A loop phenylalanine, the only aromatic residue of the site, stands beside a helical surface rich in leucine and bordered by charged side chains. The site belongs to an anti-sigma factor antagonist from Verrucomicrobiota, and the binder is a helical miniprotein of 79 residues.

Target sequence: MTLTPTAHLTAPAELCAATARQWRDRLDHEIKAEHEEVCIDLSKTRFIDSSGLGVLLTLNKNLRSRGVSLKLLNPSTAVCQLIELTRLHRVFEIIHD

Starting binder sequence: SNFPYYRSREESRRILERILRREGIDPERRREAVEKFLDIIDALDRGKPSDAGRRAFVDALAELFGEEIREHLAEYFAQ

A model of the two together, with the target as the first chain:
Amino acid sequence: MTLTPTAHLTAPAELCAATARQWRDRLDHEIKAEHEEVCIDLSKTRFIDSSGLGVLLTLNKNLRSRGVSLKLLNPSTAVCQLIELTRLHRVFEIIHD
Amino acid sequence: SNFPYYRSREESRRILERILRREGIDPERRREAVEKFLDIIDALDRGKPSDAGRRAFVDALAELFGEEIREHLAEYFAQ
């Protein structure tokens, strides 16, 4: 079995305007050209606003243009409700385990 | 799981208002935007999406969540 290079990042407790720049910087530094898959662990994220959602959407677009998959892991009930209300569950690949 | 999620209009309002209150949006504009979005969601859920309906949904999301969302959703819903 060939090992697939995967980047794993744990998202902050709040993905919002106040944290968006730091989160973008972490994403830029930790996701490398050789990664073929990116997993964002949302299990600790209690709140997301339009800025945080925008960062995830931009990341998804950029990764898709490179043929890199993005998976959102274990979003909380609140985050899931927002994603479903906005119909973004059809845009994001969401994994619960 | 896939579409086990359904909710009343009141529940959806509560979710949106919580998010938008923390973004500091003027309360009057917040109420208007939320109700407009919920009207569009109700229409979309009746299972009759037209190009105009999809555009209205994308416009409402962009109003609530910023213009950058428009690009992502327009491509997705163009299918």

Every structure here is computed, and every outcome rests on a prediction of interface quality, not on a measurement. Each round modifies the running best, initially the starting design, and is compared with it.

## Round 1: E23→M

E23→M, in the binder's first helix, gives a far poorer predicted binder. The glutamate lies close to the like-charged target D49, but it also hydrogen bonds to target S50 and its backbone. Methionine cannot match those bonds, which may matter in this arrangement, although the variant is placed too uncertainly to tell.

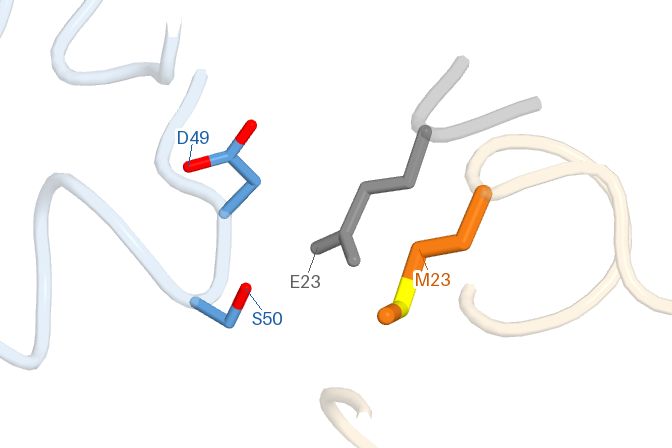
E23→M near target D49 and S50, with the old side chain in gray, the new one in orange and target residues in blue. Only one of the repeated predictions is pictured each time, with dashes for its possible hydrogen bonds; the text follows the consensus of the predictions, so the two can differ.

## Round 2: E23→H

With E23→H, the design is a much poorer predicted binder. Histidine can form hydrogen bonds, but its rigid ring may not reach target S50 as glutamate does. No reliable complex emerges, and removing the charge beside target D49 is evidently not enough.

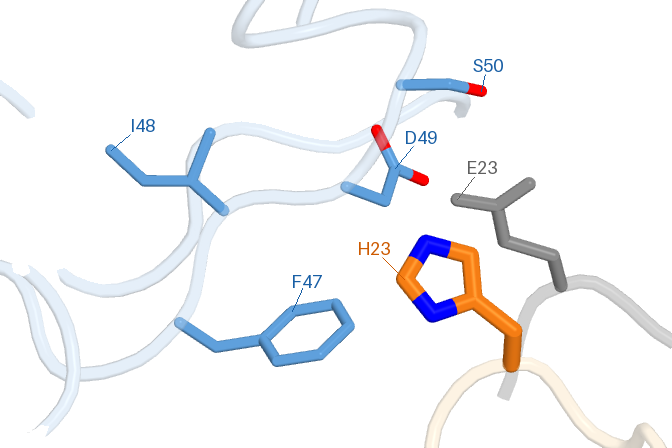
E23→H with target F47, I48, D49 and S50.

## Round 3: F57→M and E75→D

Together, F57→M and E75→D make a poorer predicted binder. Binder F57, in the third helix, rests against target T86 and R87, while E75, in the fourth, forms a salt bridge with target R64. The replacements remove a flat ring and shorten an acid, but the variant's position is too doubtful to separate their effects.

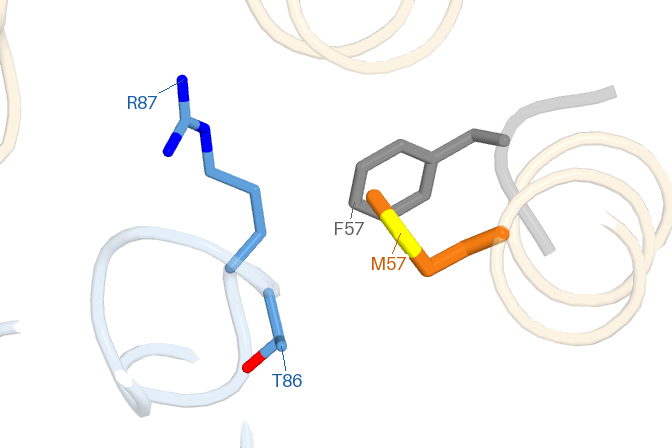
F57→M beside target T86 and R87.

## Round 4: R7→F and I15→E

The pair R7→F and I15→E yields a far poorer predicted binder. R7, in a binder loop, only grazes target Q81, E84 and L85, and I15, in the first helix, lies against Q81. Losing a positive charge and gaining a negative one near E84 could both be costly, though there is no dependable model to confirm either.

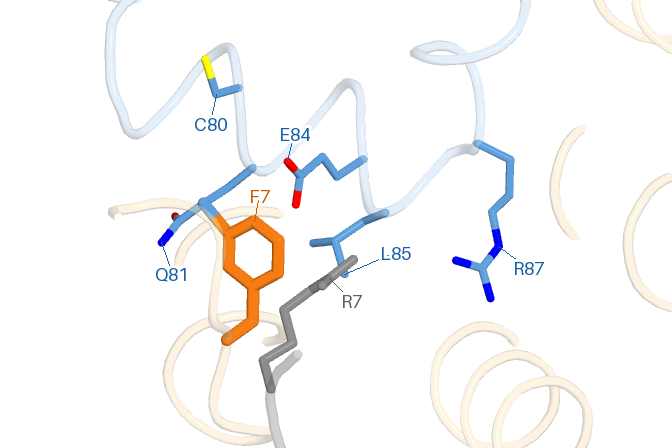
R7→F near target Q81, E84, L85 and R87.

## Round 5: R22→E

R22→E leaves a much poorer predicted binder. From the first helix, the arginine forms a salt bridge with target E14 and leans on target F47. Reversing its charge would turn attraction to E14 into repulsion, a plausible explanation even though the variant cannot be placed with confidence.

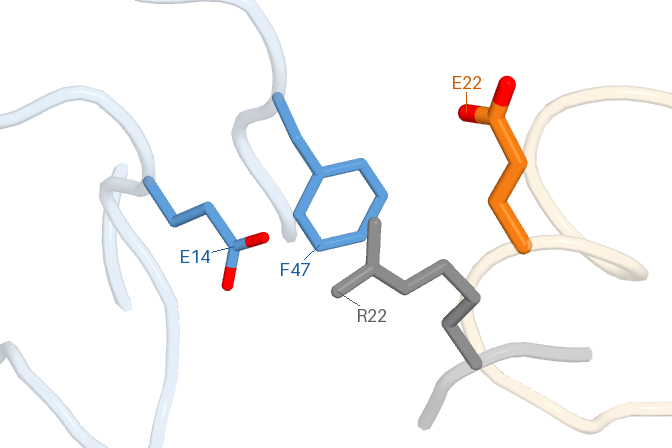
R22→E with target E14 and F47.

## Round 6: I69→L and H72→L

Combining I69→L with H72→L produces a far better predicted binder. Both original residues, in the fourth helix, contact target L57. Now L69 sits over target G54, where the lack of a side chain leaves room, and L72 spans target L57, T58 and K61. Leucine favors helices and probably suits this largely nonpolar patch, though neither replacement can be credited alone.

Binder Y76 gains a hydrogen bond to the L57 backbone and contact with K61, and binder F37 reaches target T86. Meanwhile, binder I19 and R22 leave target F47, and the bridge to E14 is lost. Both leucines are carried forward.

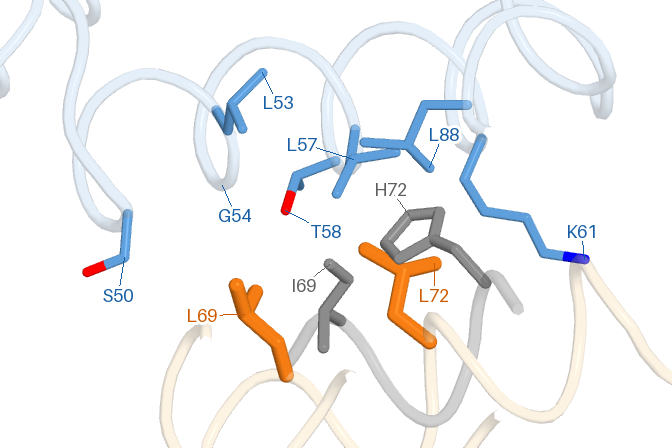
I69→L and H72→L among target G54, L57, T58 and K61.

## Round 7: L16→R and L69→V

A far poorer predicted binder results from L16→R with L69→V. Binder L16, in the first helix, meets target L85, a poor partner for a charged group. Valine is shorter than leucine and less suited to a helix, so it may cover target G54 less well. Either could be responsible, and the variant's placement is unresolved.

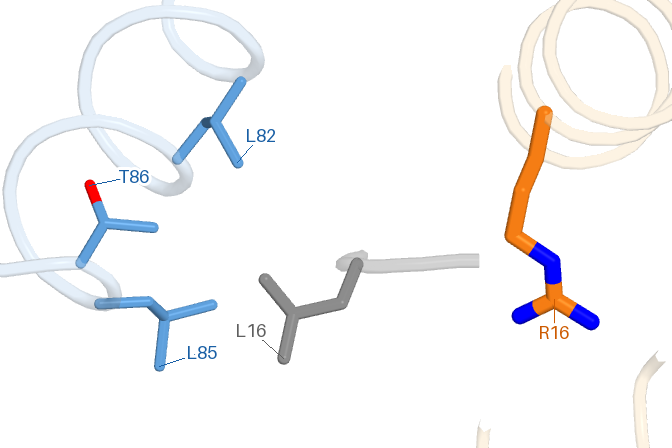
L16→R near target L82, L85 and T86, with the variant superimposed on the earlier design's pose.

## Round 8: Y5→F

Y5→F, in the binder's opening loop, makes a poorer predicted binder. The ring lies against target E84 with or without its hydroxyl, and elsewhere binder Y76 loses contact with target K61. These contacts offer no clear explanation.

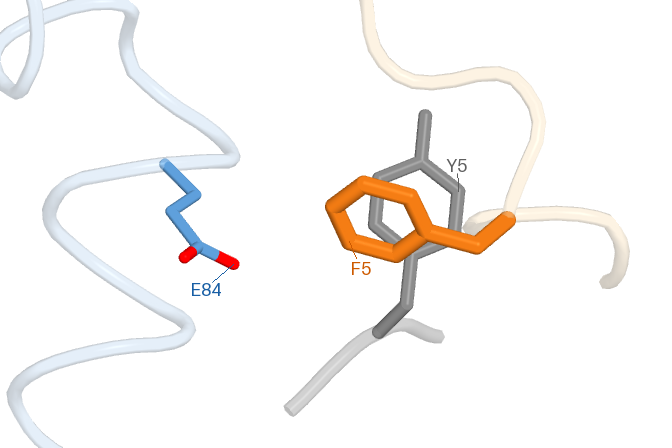
Y5→F beside target E84, with the old binder superimposed on the new pose.

## Round 9: D45→Y

After D45→Y, the design is a far poorer predicted binder. The aspartate, in the second helix, forms a salt bridge with target R87, whereas tyrosine finds no lasting partner. The binder moves, bringing its F3 against R87 while its Y5 and Y76 leave target E84 and K61, respectively. The charge pair probably helps hold this edge in place.

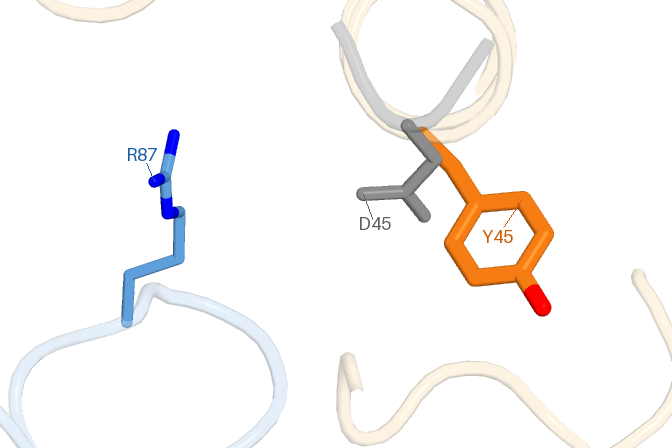
D45→Y with target R87.

## Round 10: L69→H

The replacement L69→H gives a poorer predicted binder. Histidine only skims target G54, which leucine covers, and binder F37 loses target T86, although binder F3 gains target E84. A flat, polar ring seems to fit this spot less well than a branched hydrocarbon.

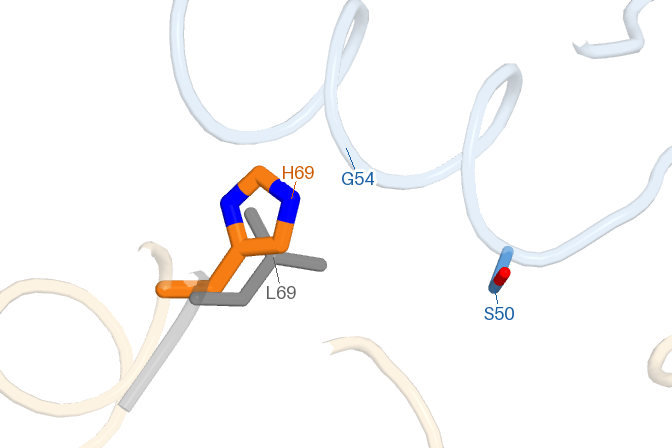
L69→H near target S50 and G54.

## Round 11: E23→M

Applied to the design bearing L69 and L72, E23→M gives a better predicted binder. By now the glutamate no longer bonds to target S50 and merely brushes target A17. Methionine settles against target F47 and D49, offering the ring a flexible, nonpolar partner. The contrast with round 1 suggests that the replacement pays once the glutamate has no hydrogen bonds to give up.

The binder also repositions. Its R22 returns to F47 and bonds to the backbone of target R46, and its R18 bonds to target Q81, while some contacts with target L85 and T86 lapse. M23 is retained.

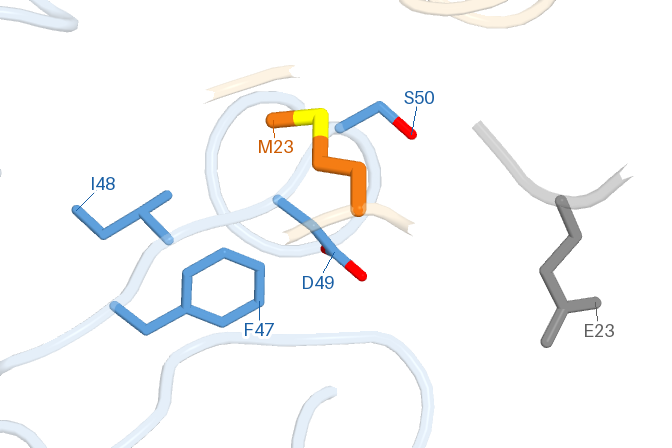
E23→M with target F47, I48, D49 and S50, the old binder superimposed on the new pose.

## Round 12: L73→F

L73→F, in the fourth helix, yields a better predicted binder. Leucine hardly reaches target L57 and L88, whereas phenylalanine presses against target L53 and L57. The larger ring probably fills spare nonpolar space, outweighing a lost hydrogen bond between binder E68 and target S50. F73 joins the running best.

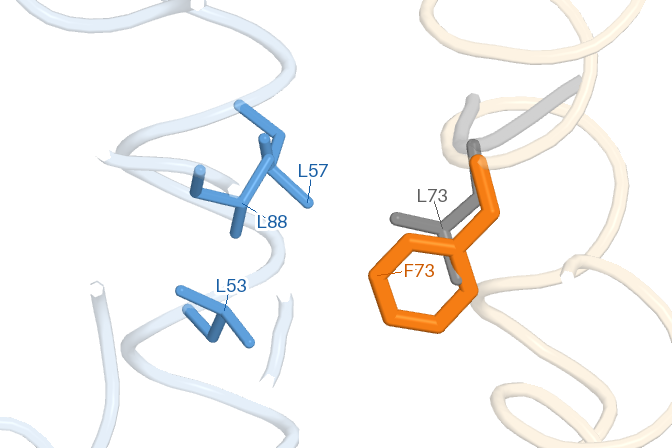
L73→F among target L53, L57 and L88.

## Round 13: L69→S

With L69→S comes a far poorer predicted binder. The leucine now rests on target S50, and the small, polar serine keeps no consistent contact. As the binder moves, it gains contacts with target A78, Q81 and R87, but its R7 loses a salt bridge to target E84 and its R22 leaves target F47. Together with the histidine result, this suggests that position 69 needs nonpolar bulk.

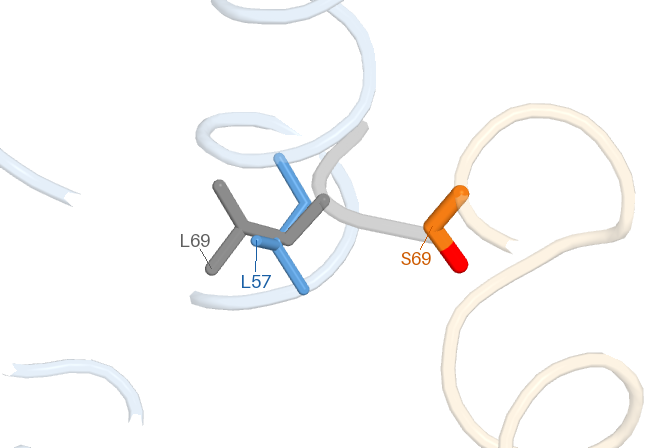
L69→S near target L57, with the old binder superimposed on the new pose.

## Round 14: R18→D

R18→D, in the first helix, makes a much poorer predicted binder. The arginine has only marginal contact with target Q81 at this stage, and aspartate has none that persists. Yet the binder is displaced, separating its R7 from target E84 and its F73 from target L53. The change in charge may contribute, but the local contacts do not account for so large an effect.

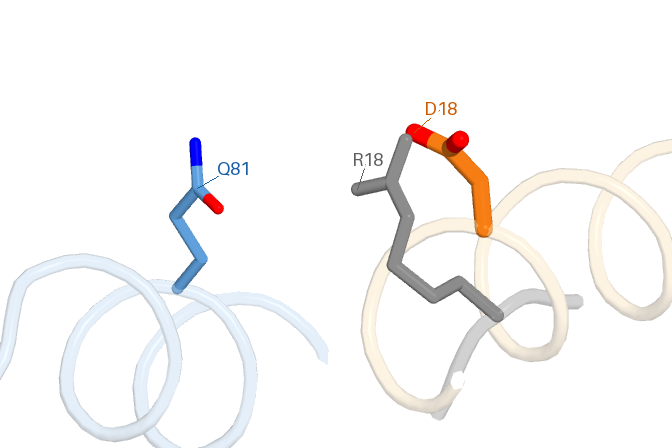
R18→D beside target Q81.

## Round 15: I25→R and Y76→Q

The design with I25→R and Y76→Q is a poorer predicted binder. Binder loop position 25 stays clear of the target with either residue. In the fourth helix, glutamine preserves the tyrosine's hydrogen bonds to target N60 and the L57 backbone, and its contact with L57 and V91, but loses target K61 and R64. Binder F57 gains target T86. The missing ring is the likelier cause, although it is not tested alone.

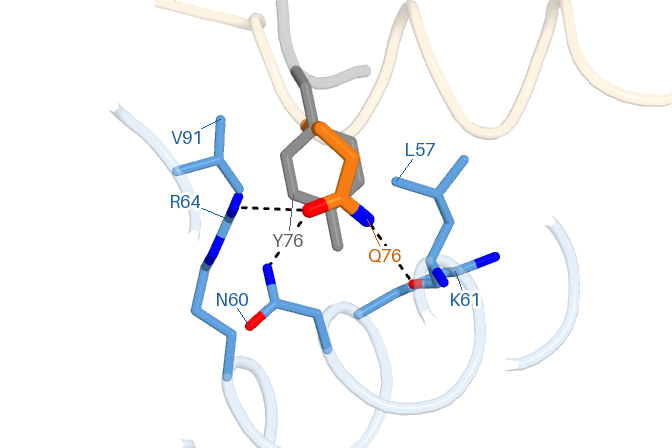
Y76→Q with target L57, N60, K61, R64 and V91.

## Round 16: G53→V

G53→V, in the third helix, leaves the design about as good a predicted binder as before. Neither residue engages the target, which fits the lack of effect, although binder F57 gains contact with target T86. The glycine stays.

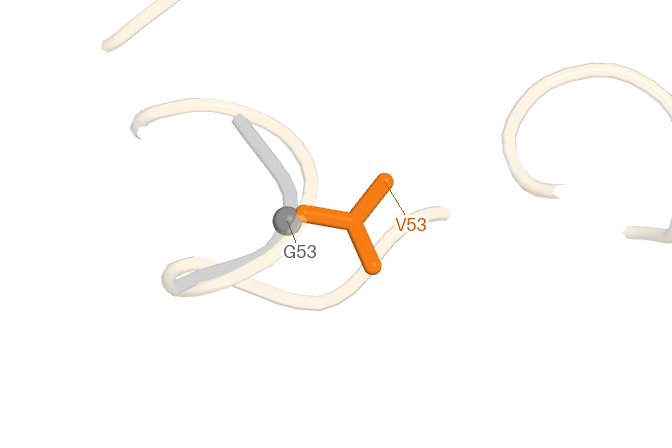
G53→V, with no target residue near enough to be drawn.

## Round 17: M23→N and F77→L

Pairing M23→N with F77→L gives a far poorer predicted binder. Methionine contacts target F47, D49 and L82, while the shorter, polar asparagine only grazes A17 and D49. In the fourth helix, leucine keeps target R87 but misses L88 and V91, which phenylalanine reaches. Binder R7 also approaches the like-charged R87. Both replacements give up nonpolar contact, so either or both may be to blame.

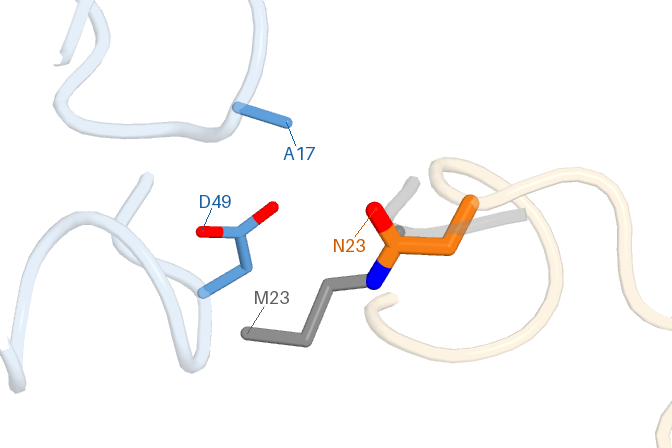
M23→N near target A17 and D49, with the old binder superimposed on the new pose.

## Round 18: E75→D and Y76→Q

E75→D alongside Y76→Q produces a poorer predicted binder. Aspartate keeps the salt bridge that E75 now makes with target K61, and both new residues hydrogen bond to target R64. However, glutamine again loses the bond to the K61 backbone and the ring's contact with R64. Added polar bonds apparently do not compensate.

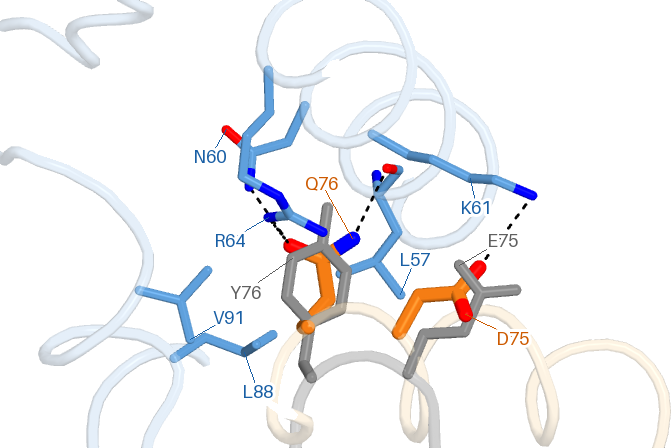
E75→D and Y76→Q among target L57, N60, K61, R64 and V91.

## Round 19: E75→D

On its own, E75→D makes neither a better nor a poorer predicted binder. The shorter acid has less close contact with target K61 but preserves the salt bridge, which seems sufficient. This points to Y76→Q as the cause of the decline in round 18. The running best keeps E75.

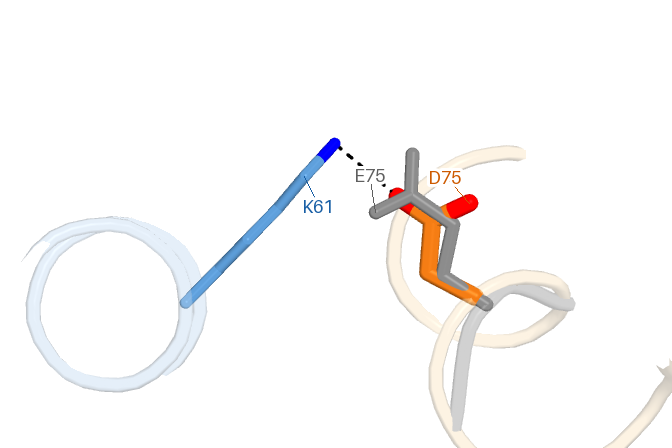
E75→D beside target K61.

## What the target wants

The best design overall carries E23→M, I69→L, H72→L and L73→F. It is a far better predicted binder than the starting design, and its interface is modelled with confidence.

Final binder sequence: SNFPYYRSREESRRILERILRRMGIDPERRREAVEKFLDIIDALDRGKPSDAGRRAFVDALAELFGEELRELFAEYFAQ

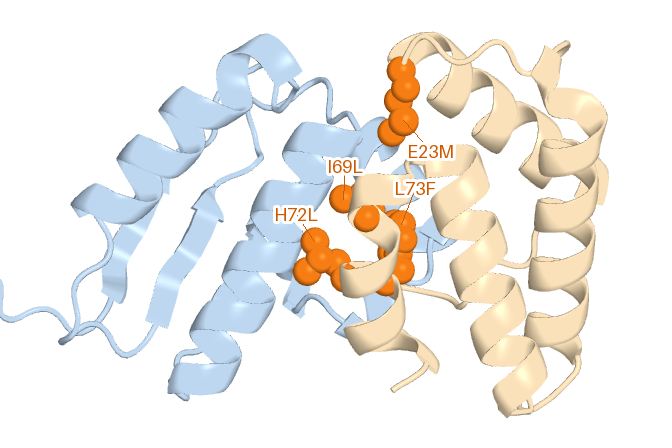
The final complex, with the target in pale blue, the binder in pale orange and side chains that differ from the start as orange spheres.

The predictions favor broad nonpolar coverage of the target helix running from S50 to K61, with leucines at binder positions 69 and 72, phenylalanine at 73 and tyrosine at 76, which combines a ring with hydrogen bonding. Binder L16, I19, F37, F57, L61, F65 and F77 cover the neighboring surface from target L82 to V91, though none is tested singly. Near target F47, methionine is favored at binder position 23, but only in the setting that follows the leucine replacements.

Around the edges, the predictions favor complementary charges: binder D45 opposite target R87, either acid at 75 opposite target K61, and probably R7 opposite target E84. They disfavor acids in place of binder R18 or R22, small or polar residues at 69, glutamine at 76 and removal of the Y5 hydroxyl.